Recognition of a Flavobacteriaceae DUF6973 protein by a two-helix minibinder

The target was a DUF6973 domain-containing protein from Flavobacteriaceae, represented by a sequence that may cover just one domain: MQHLPFILPTYRATKSCMIVSTANFGRAHYKNGPANAFRHAYWNYAIAKACEKYSTNTKKIVSWTKDITDWHEFAFPNRELAKVMDCHNNLVGLVTYQEQSFSTSEEAINYFLELAENSVKIKHSNETKNLKYSLVHITASDER

Its binding site was largely helical, combining aromatic and aliphatic side chains with a few basic ones. The binder had 63 residues and began as: MSPEFYILKAALNFLWAVDDFEDYVDVAENADDEEDEEEAEYLLRRARHYLRLFLEEARRAAQ

The two are predicted to dock like this:
Amino acid sequence: MQHLPFILPTYRATKSCMIVSTANFGRAHYKNGPANAFRHAYWNYAIAKACEKYSTNTKKIVSWTKDITDWHEFAFPNRELAKVMDCHNNLVGLVTYQEQSFSTSEEAINYFLELAENSVKIKHSNETKNLKYSLVHITASDER
Amino acid sequence: MSPEFYILKAALNFLWAVDDFEDYVDVAENADDEEDEEEAEYLLRRARHYLRLFLEEARRAAQ
């Protein structure tokens, strides 16, 4: 499987996502709140969008992006609810990439900022059902 | 797995380690209460975890 063209776009998109997240939320995006939900969703969108320069195969781009972001969530030990939250928000970012059209990156960022503002607080893993288009976050009582 | 893939993984883990360490320094320098101190400790622990992942991926990339 030839993924070499996606390596640098993935790195650059990840750096850009961190810069954008910090610009909008300061350091809050490393916590388990709506800012973290923004970062995860936008990260997936940004990787996939960056890979479009090197492929028109949307399924290949989505599969690659999911592999990278799943690897990240698997490699770092985390509580199950936080992992479910992060994986869900990753998926919302991928769904947005597949189903929405934006004229500029700024329009995409504003869309994800709105989703983060309306993020749904969850306390149990099964609460992500039927939230295909909504970001989620957990409470401080679920933090370590 | 190809060296390029291990290089990407190492680069991302290092980027995240540095990001968490920068946040640690800021929180630690401005800590006013126990909650701030606990957050600083968490950030340092997370930064060190990313650094361990970086070292492992970098080792694989270099072999």
């Amino acid at each position: 499987m030839q993924h070499l063209p996606f390596i640098l776009p993935t790195y650059r998109a990840t750096k850009s996502c961190m810069i954008v997240s910090t610009a909008n939320f300061g350091r809050a995006h490393y916590k388990n709140g709506p800012a973290n939900a923004f970062r995860h969703a936008y990260w997936n969108y940004a990787i996939a969008k960056a890979c479009e320069k090197y492929s028109t195969n949307t399924k290949k781009i989505v599969s690659w992006t999911k592999d990278i972001t799943d690897w990240h969530e698997f490699a770092f030990p985390n509580r199950e609810l936080a992992k479910v939250m992060d994986c869900h928000n990753n998926l919302v970012g991928l769904v947005t990439y597949q189903e929405q059209s934006f004229s500029t990156s700024e329009e995409a960022i504003n869309y994800f900022l709105e989703l983060a503002e309306n993020s749904v607080k969850i306390k149990h893993s099964n609460e992500t059902k039927n939230l295909k288009y909504s970001l989620v976050h957990i409470t401080a009582s679920d933090e370590r | 797995m190809s060296p390029e893939f291990y290089i990407l993984k190492a680069a991302l883990n290092f980027l995240w380690a540095v990001d968490d360490f920068e946040d640690y320094v800021d929180v630690a320098e401005n800590a006013d209460d126990e909650e701030d101190e606990e957050e600083a400790e968490y950030l340092l622990r997370r930064a060190r975890h990313y650094l361990r992942l970086f070292l492992e991926e970098a080792r694989r990339a270099a072999q």

All structures and binding outcomes described here were predicted by computer, not measured. Each mutant was built from and compared with the template, the best design up to that point. Mutations always refer to the binder.

The predicted outcome of Lys9Leu + Asn13Ser was no real change in binding. Both positions lay on the first helix, against target Trp71. Leucine preserved the packing that lysine had supplied, whereas serine only grazed the ring. Binder Tyr50 and Glu57 gained hydrogen bonds to target His72 and Trp71, respectively, without net benefit, and the starting design remained the template.

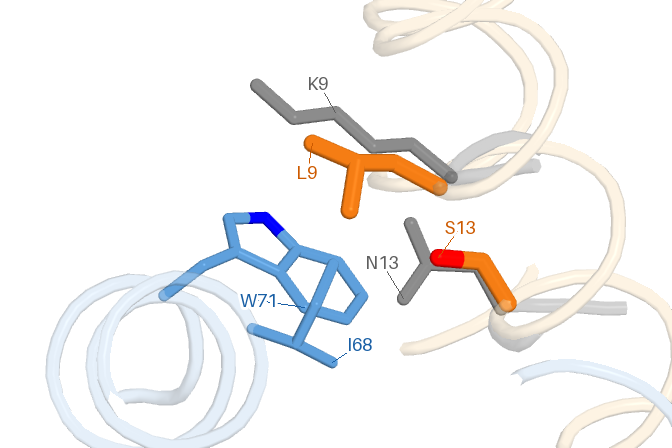
Lys9Leu + Asn13Ser beside target Ile68 and Trp71, with old side chains gray, new ones orange and target residues blue. Here and below, any dashes link polar atoms that lie close in one sampled model; the description keeps to bonds found in a majority of the models.

Compared with the template, the mutant carrying Leu8Ile + Ala11Ser + Asp26His showed a large loss of predicted affinity. Binder Leu8 had nestled among target Ile7, Thr10, Tyr11 and Trp64, Ala11 had touched target Tyr11, and Asp26 had formed a salt bridge with target Arg27. The mutant could not be placed reliably, so the effects of altered branching, added polarity and lost charge could not be separated.

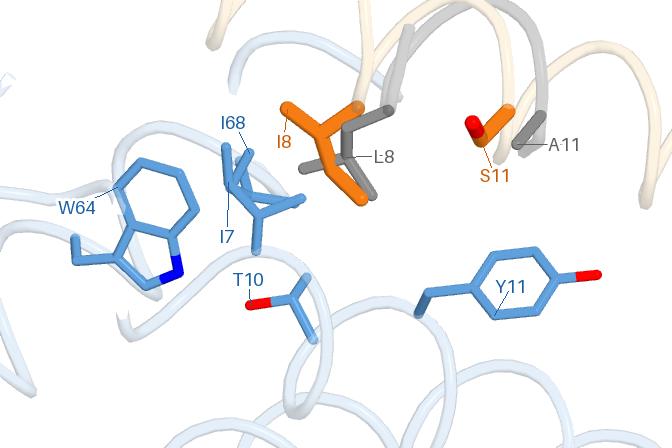
Leu8Ile + Ala11Ser among target Ile7, Thr10, Tyr11 and Trp64.

After Trp16Met + Asp23Leu, computed affinity fell. Methionine kept the tryptophan's contacts with target Met18, Trp43 and His72 but lost Thr14 and Trp71, suggesting that a slender chain could not cover the same surface as an indole. Leucine at position 23 still met target Arg27 but no longer Tyr30. Neither mutation was kept.

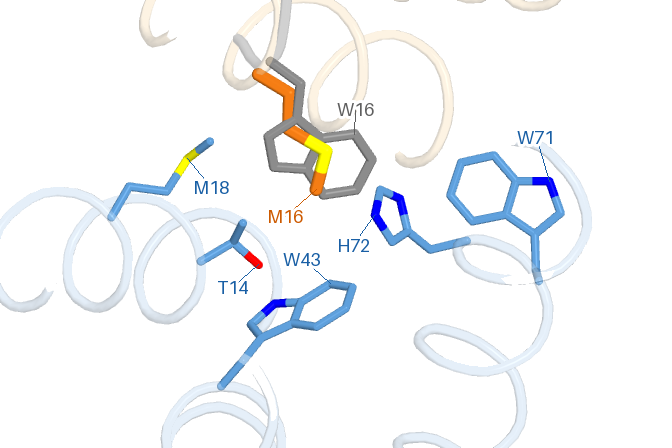
Trp16Met with target Thr14, Met18, Trp43, Trp71 and His72.

Leu8Tyr + Lys9Ala + Asp26Tyr was a large loss for modelled binding, and no dependable complex emerged. Tyrosine may have been too bulky for the niche around binder Leu8. However, the mutant also shortened the side chain resting on target Trp71 and removed the charge paired with target Arg27.

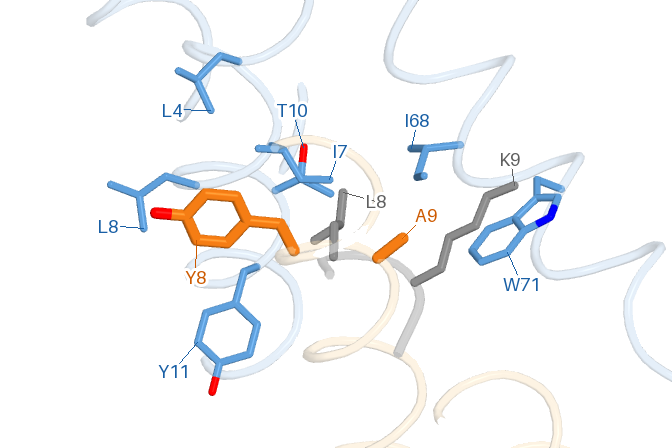
Leu8Tyr + Lys9Ala near target Ile7, Thr10, Tyr11 and Trp71.

With Phe5Leu + Ala61Arg, the binder was predicted to grip the target about as well as before. Leucine lay against target Trp64 as phenylalanine had, so an aromatic ring seemed dispensable for that contact. Position 61, near the end of the second helix, made no lasting contact in either form. The template was unchanged.

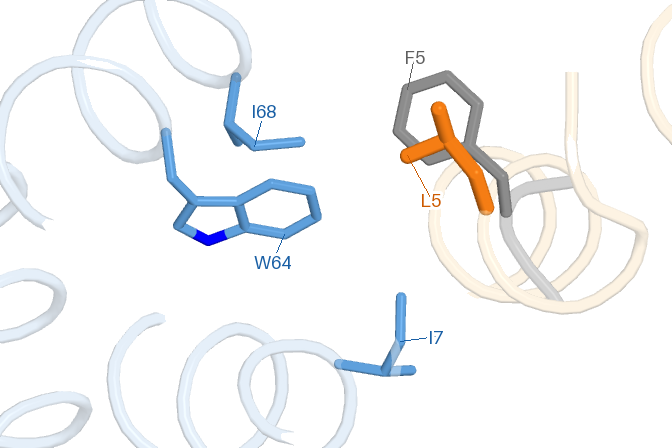
Phe5Leu beside target Ile7, Trp64 and Ile68.

Leu12Ala + Leu15Tyr was judged by the calculation to be a probable large loss in affinity. In the middle of the first helix, Leu12 had touched target Tyr11, Thr14 and Trp71, and Leu15 had touched target Lys15 and Met18. The mutant's position was uncertain, but a cavity left by alanine or crowding by tyrosine could each have spoiled the fit.

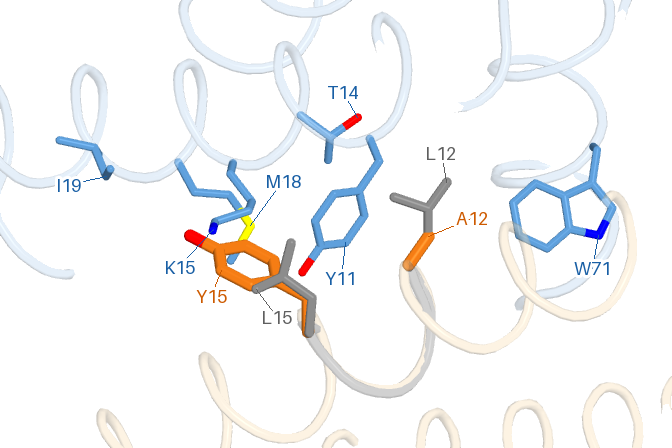
Leu12Ala + Leu15Tyr laid onto the template's pose, near target Tyr11, Thr14, Lys15, Met18 and Trp71.

The computed outcome of Leu43Glu + Tyr50Leu + Glu57Gln was a severe loss of binding, with no well-defined arrangement of the partners. On the second helix, Leu43 had covered target Tyr30, Tyr50 had leaned on target His72 and Phe76, and Glu57 had only brushed target Trp71. Charging a hydrophobic contact and removing an aromatic ring were the likelier causes.

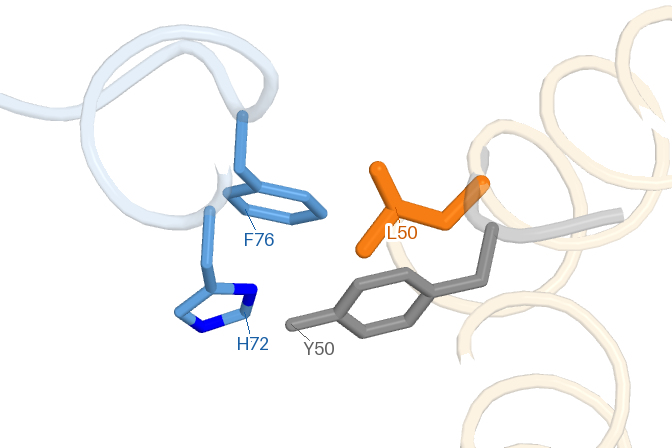
Tyr50Leu superimposed on the template's pose, beside target His72 and Phe76.

Relative to the template, the mutant carrying Glu4Arg + Leu53Tyr showed lower predicted affinity. Binder Glu4 had packed against target Leu4, whereas arginine merely skimmed target Ile7. Tyrosine turned a marginal contact with target Ala75 into packing and a hydrogen bond to its backbone. That added bond was not enough to make the pair favorable.

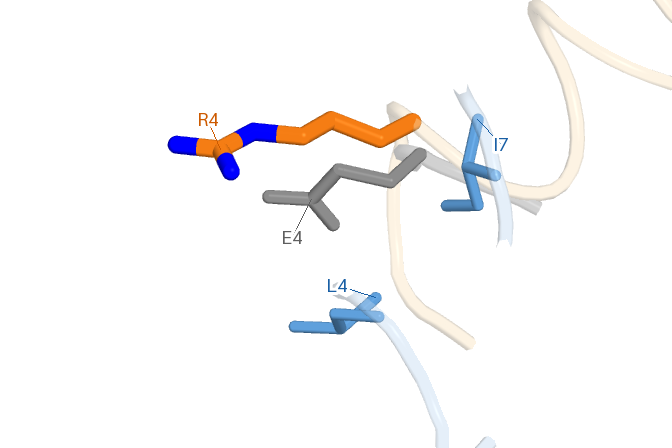
Glu4Arg beside target Leu4 and Ile7.

After Leu12Trp + Asn13Trp, modelled affinity dropped. Binder Trp12 gave up target Tyr11 while reaching Thr10, Trp43, Ile68 and His72, and binder Trp13 spread from target Trp71 to His72 and Ala75. Meanwhile, binder Glu4, Phe5 and Leu8 lost their respective contacts with target Leu4, Trp64 and Thr10. The large rings may have levered the start of the helix away.

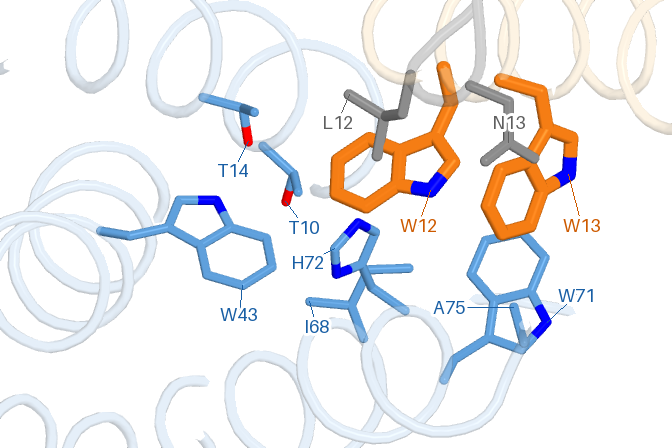
Leu12Trp + Asn13Trp among target Thr10, Trp43, Ile68, Trp71, His72 and Ala75.

Leu12Val + Leu53Val was a heavy loss for predicted binding and gave no trustworthy structure. Binder Leu53 had scarcely reached target Ala75, so suspicion fell more on Leu12. Valine is shorter and less favorable in a helix, and it may have failed to span target Tyr11, Thr14 and Trp71.

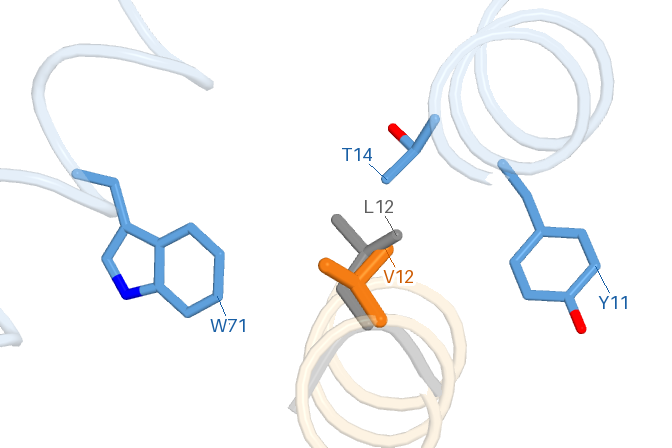
Leu12Val with target Tyr11, Thr14 and Trp71.

With Glu4Lys + Leu12Asn + Asp26Glu, the binder was expected to grip far more weakly, and its placement was unresolved. The mutations reversed a charge beside target Leu4, put an amide into the largely hydrophobic seat of binder Leu12, and lengthened the acid paired with target Arg27. Burying the amide was plausibly costly. The starting design was still the template.

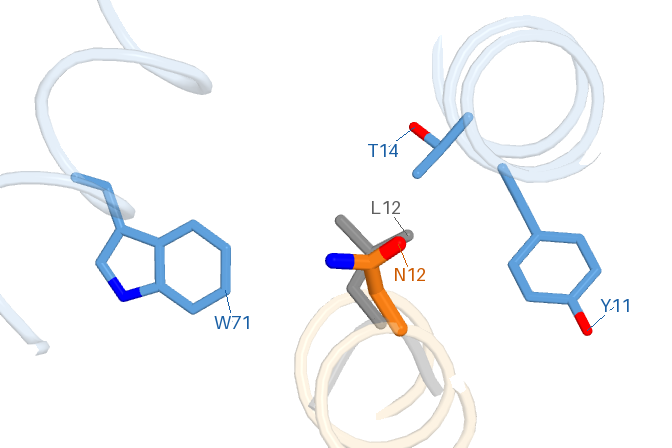
Leu12Asn laid onto the template's pose, among target Tyr11, Thr14 and Trp71.

Ile7Ala + Lys9Val + His49Arg read as a probable gain in computed affinity and became the template. Position 7 had no stable target contact before or after, valine maintained the packing against target Trp71, and arginine kept target Pro77 while releasing Phe76. Binder Phe5 gained target Asp67 and Trp71, and binder Leu8 gained target Ile68, although binder Leu12 and Asn13 left Trp71. The benefit may have come from this resettling, since the mutated residues' own contacts did not explain it.

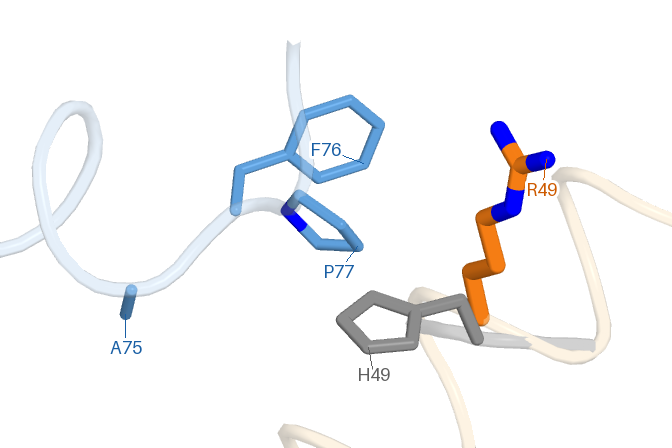
His49Arg beside target Ala75, Phe76 and Pro77.

The predicted outcome of Asn13Ser + Glu57Tyr was a gain in binding, and both were carried forward. Tyrosine exchanged glutamate's hydrogen bond to target Trp71 for packing against it, while position 13 stayed marginal. Binder Trp16 also packed against Trp71 and binder Tyr50 hydrogen-bonded to target His72, though binder Arg46 approached the like charge of target Arg39. Asn13Ser had earlier been part of a neutral pair, which pointed to the tyrosine without isolating it.

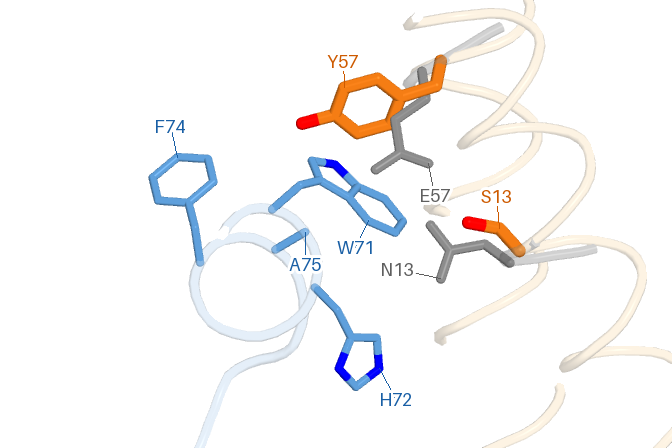
Asn13Ser + Glu57Tyr near target Trp71, His72, Phe74 and Ala75.

Against this new template, the mutant carrying Ala11Gly + Asp19Glu showed a loss of modelled affinity. Position 11 nearly lost target Tyr11, the longer acid only brushed target Met18 and Tyr30 where aspartate had packed against Met18, and binder Leu15 left Met18 as well. Glycine may also have loosened the helix.

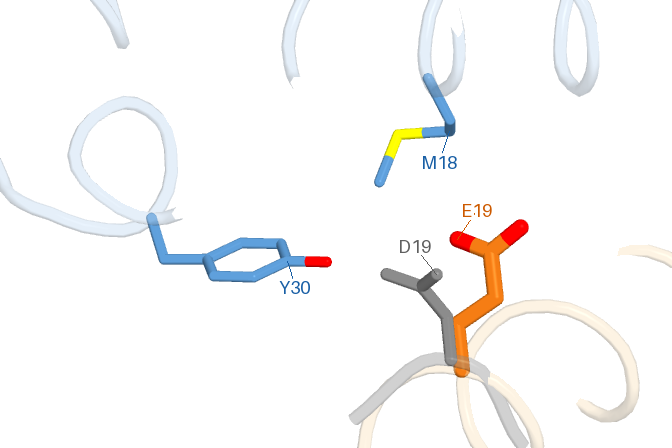
Asp19Glu beside target Met18 and Tyr30.

Leu8Val + Tyr50Gly was a large loss for computed binding. Valine retained target Thr10 and Trp64 but lost Ile7, Tyr11 and Ile68. Glycine forfeited the hydrogen bond to target His72 and most of the contact with Phe76. Packing against target Met18 and Arg27 also diminished, as though trimming both helices had unseated the binder. The template stood.

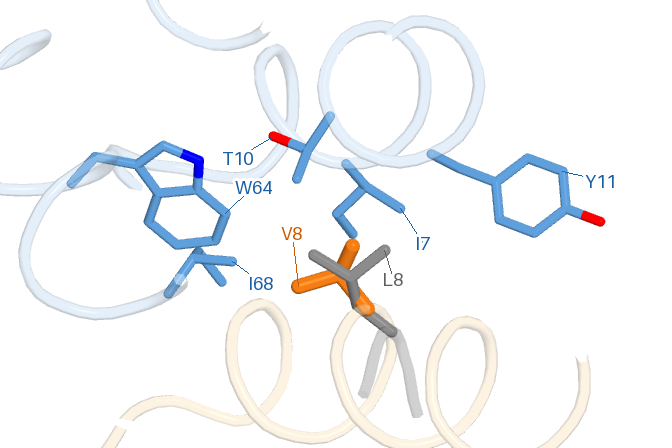
Leu8Val among target Ile7, Thr10, Tyr11, Trp64 and Ile68.

With Ala11Val + Glu39Trp, the binder was predicted to grip the target better, and both mutations were kept. Glutamate had rested on target Tyr30, whereas tryptophan covered Arg27 too, a pairing suited to an indole's broad, electron-rich face. Valine left target Tyr11 and just grazed Ile7. The whole binder shifted: its Leu8 traded target Thr10, Tyr11 and Ile68 for Met1, and its Glu4 hydrogen-bonded to the backbone of target Gln2 and His3. Either mutation could have driven the move.

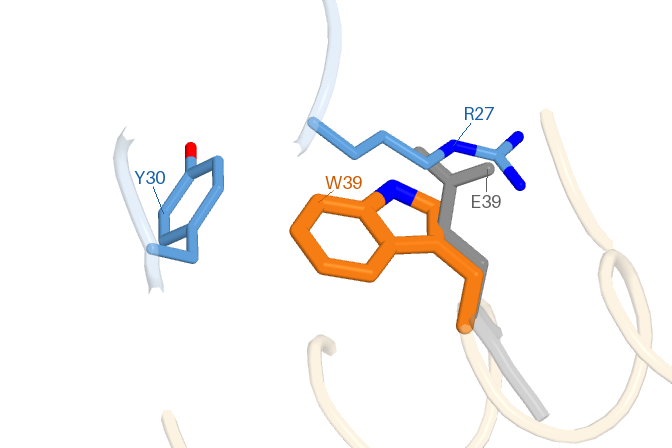
Glu39Trp beside target Arg27 and Tyr30, with the previous binder laid onto the new pose.

This mutant was the best design overall, with a confidently modelled interface and far better predicted binding than the start. It carried Ile7Ala + Lys9Val + Ala11Val + Asn13Ser + Glu39Trp + His49Arg + Glu57Tyr, giving the sequence: MSPEFYALVAVLSFLWAVDDFEDYVDVAENADDEEDEEWAEYLLRRARRYLRLFLEYARRAAQ

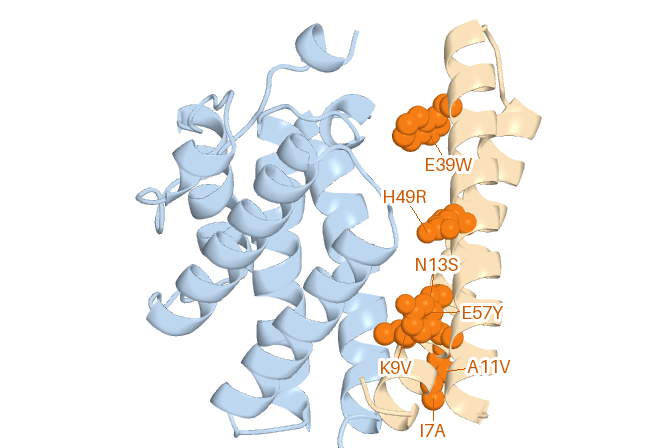
The final complex, with the target pale blue, the binder pale orange and side chains that differ from the start as orange spheres.

On the first helix, the predictions favored a closely fitted hydrophobic stripe. In the final complex, binder Phe5 and Leu8 met target Trp64, Val9 met target Trp71, Leu12 and Leu15 met target Tyr11, and Trp16 spanned target Tyr11, Thr14 and His72. Acids at binder positions 4 and 19 added hydrogen bonds at either end. On the second helix, they favored aromatic rings: Trp39 against target Arg27 and Tyr30, Tyr50 against target His72 and Phe76, and Tyr57 against target Trp71, supported by binder Leu53 and hydrogen bonds from binder Arg46 and Arg49. They disfavored mutants that replaced leucine at 8 or 12, removed the rings at 16 or 50, or introduced glycine into a helix. Because no mutation was tested alone, each of these preferences remained an inference from combinations.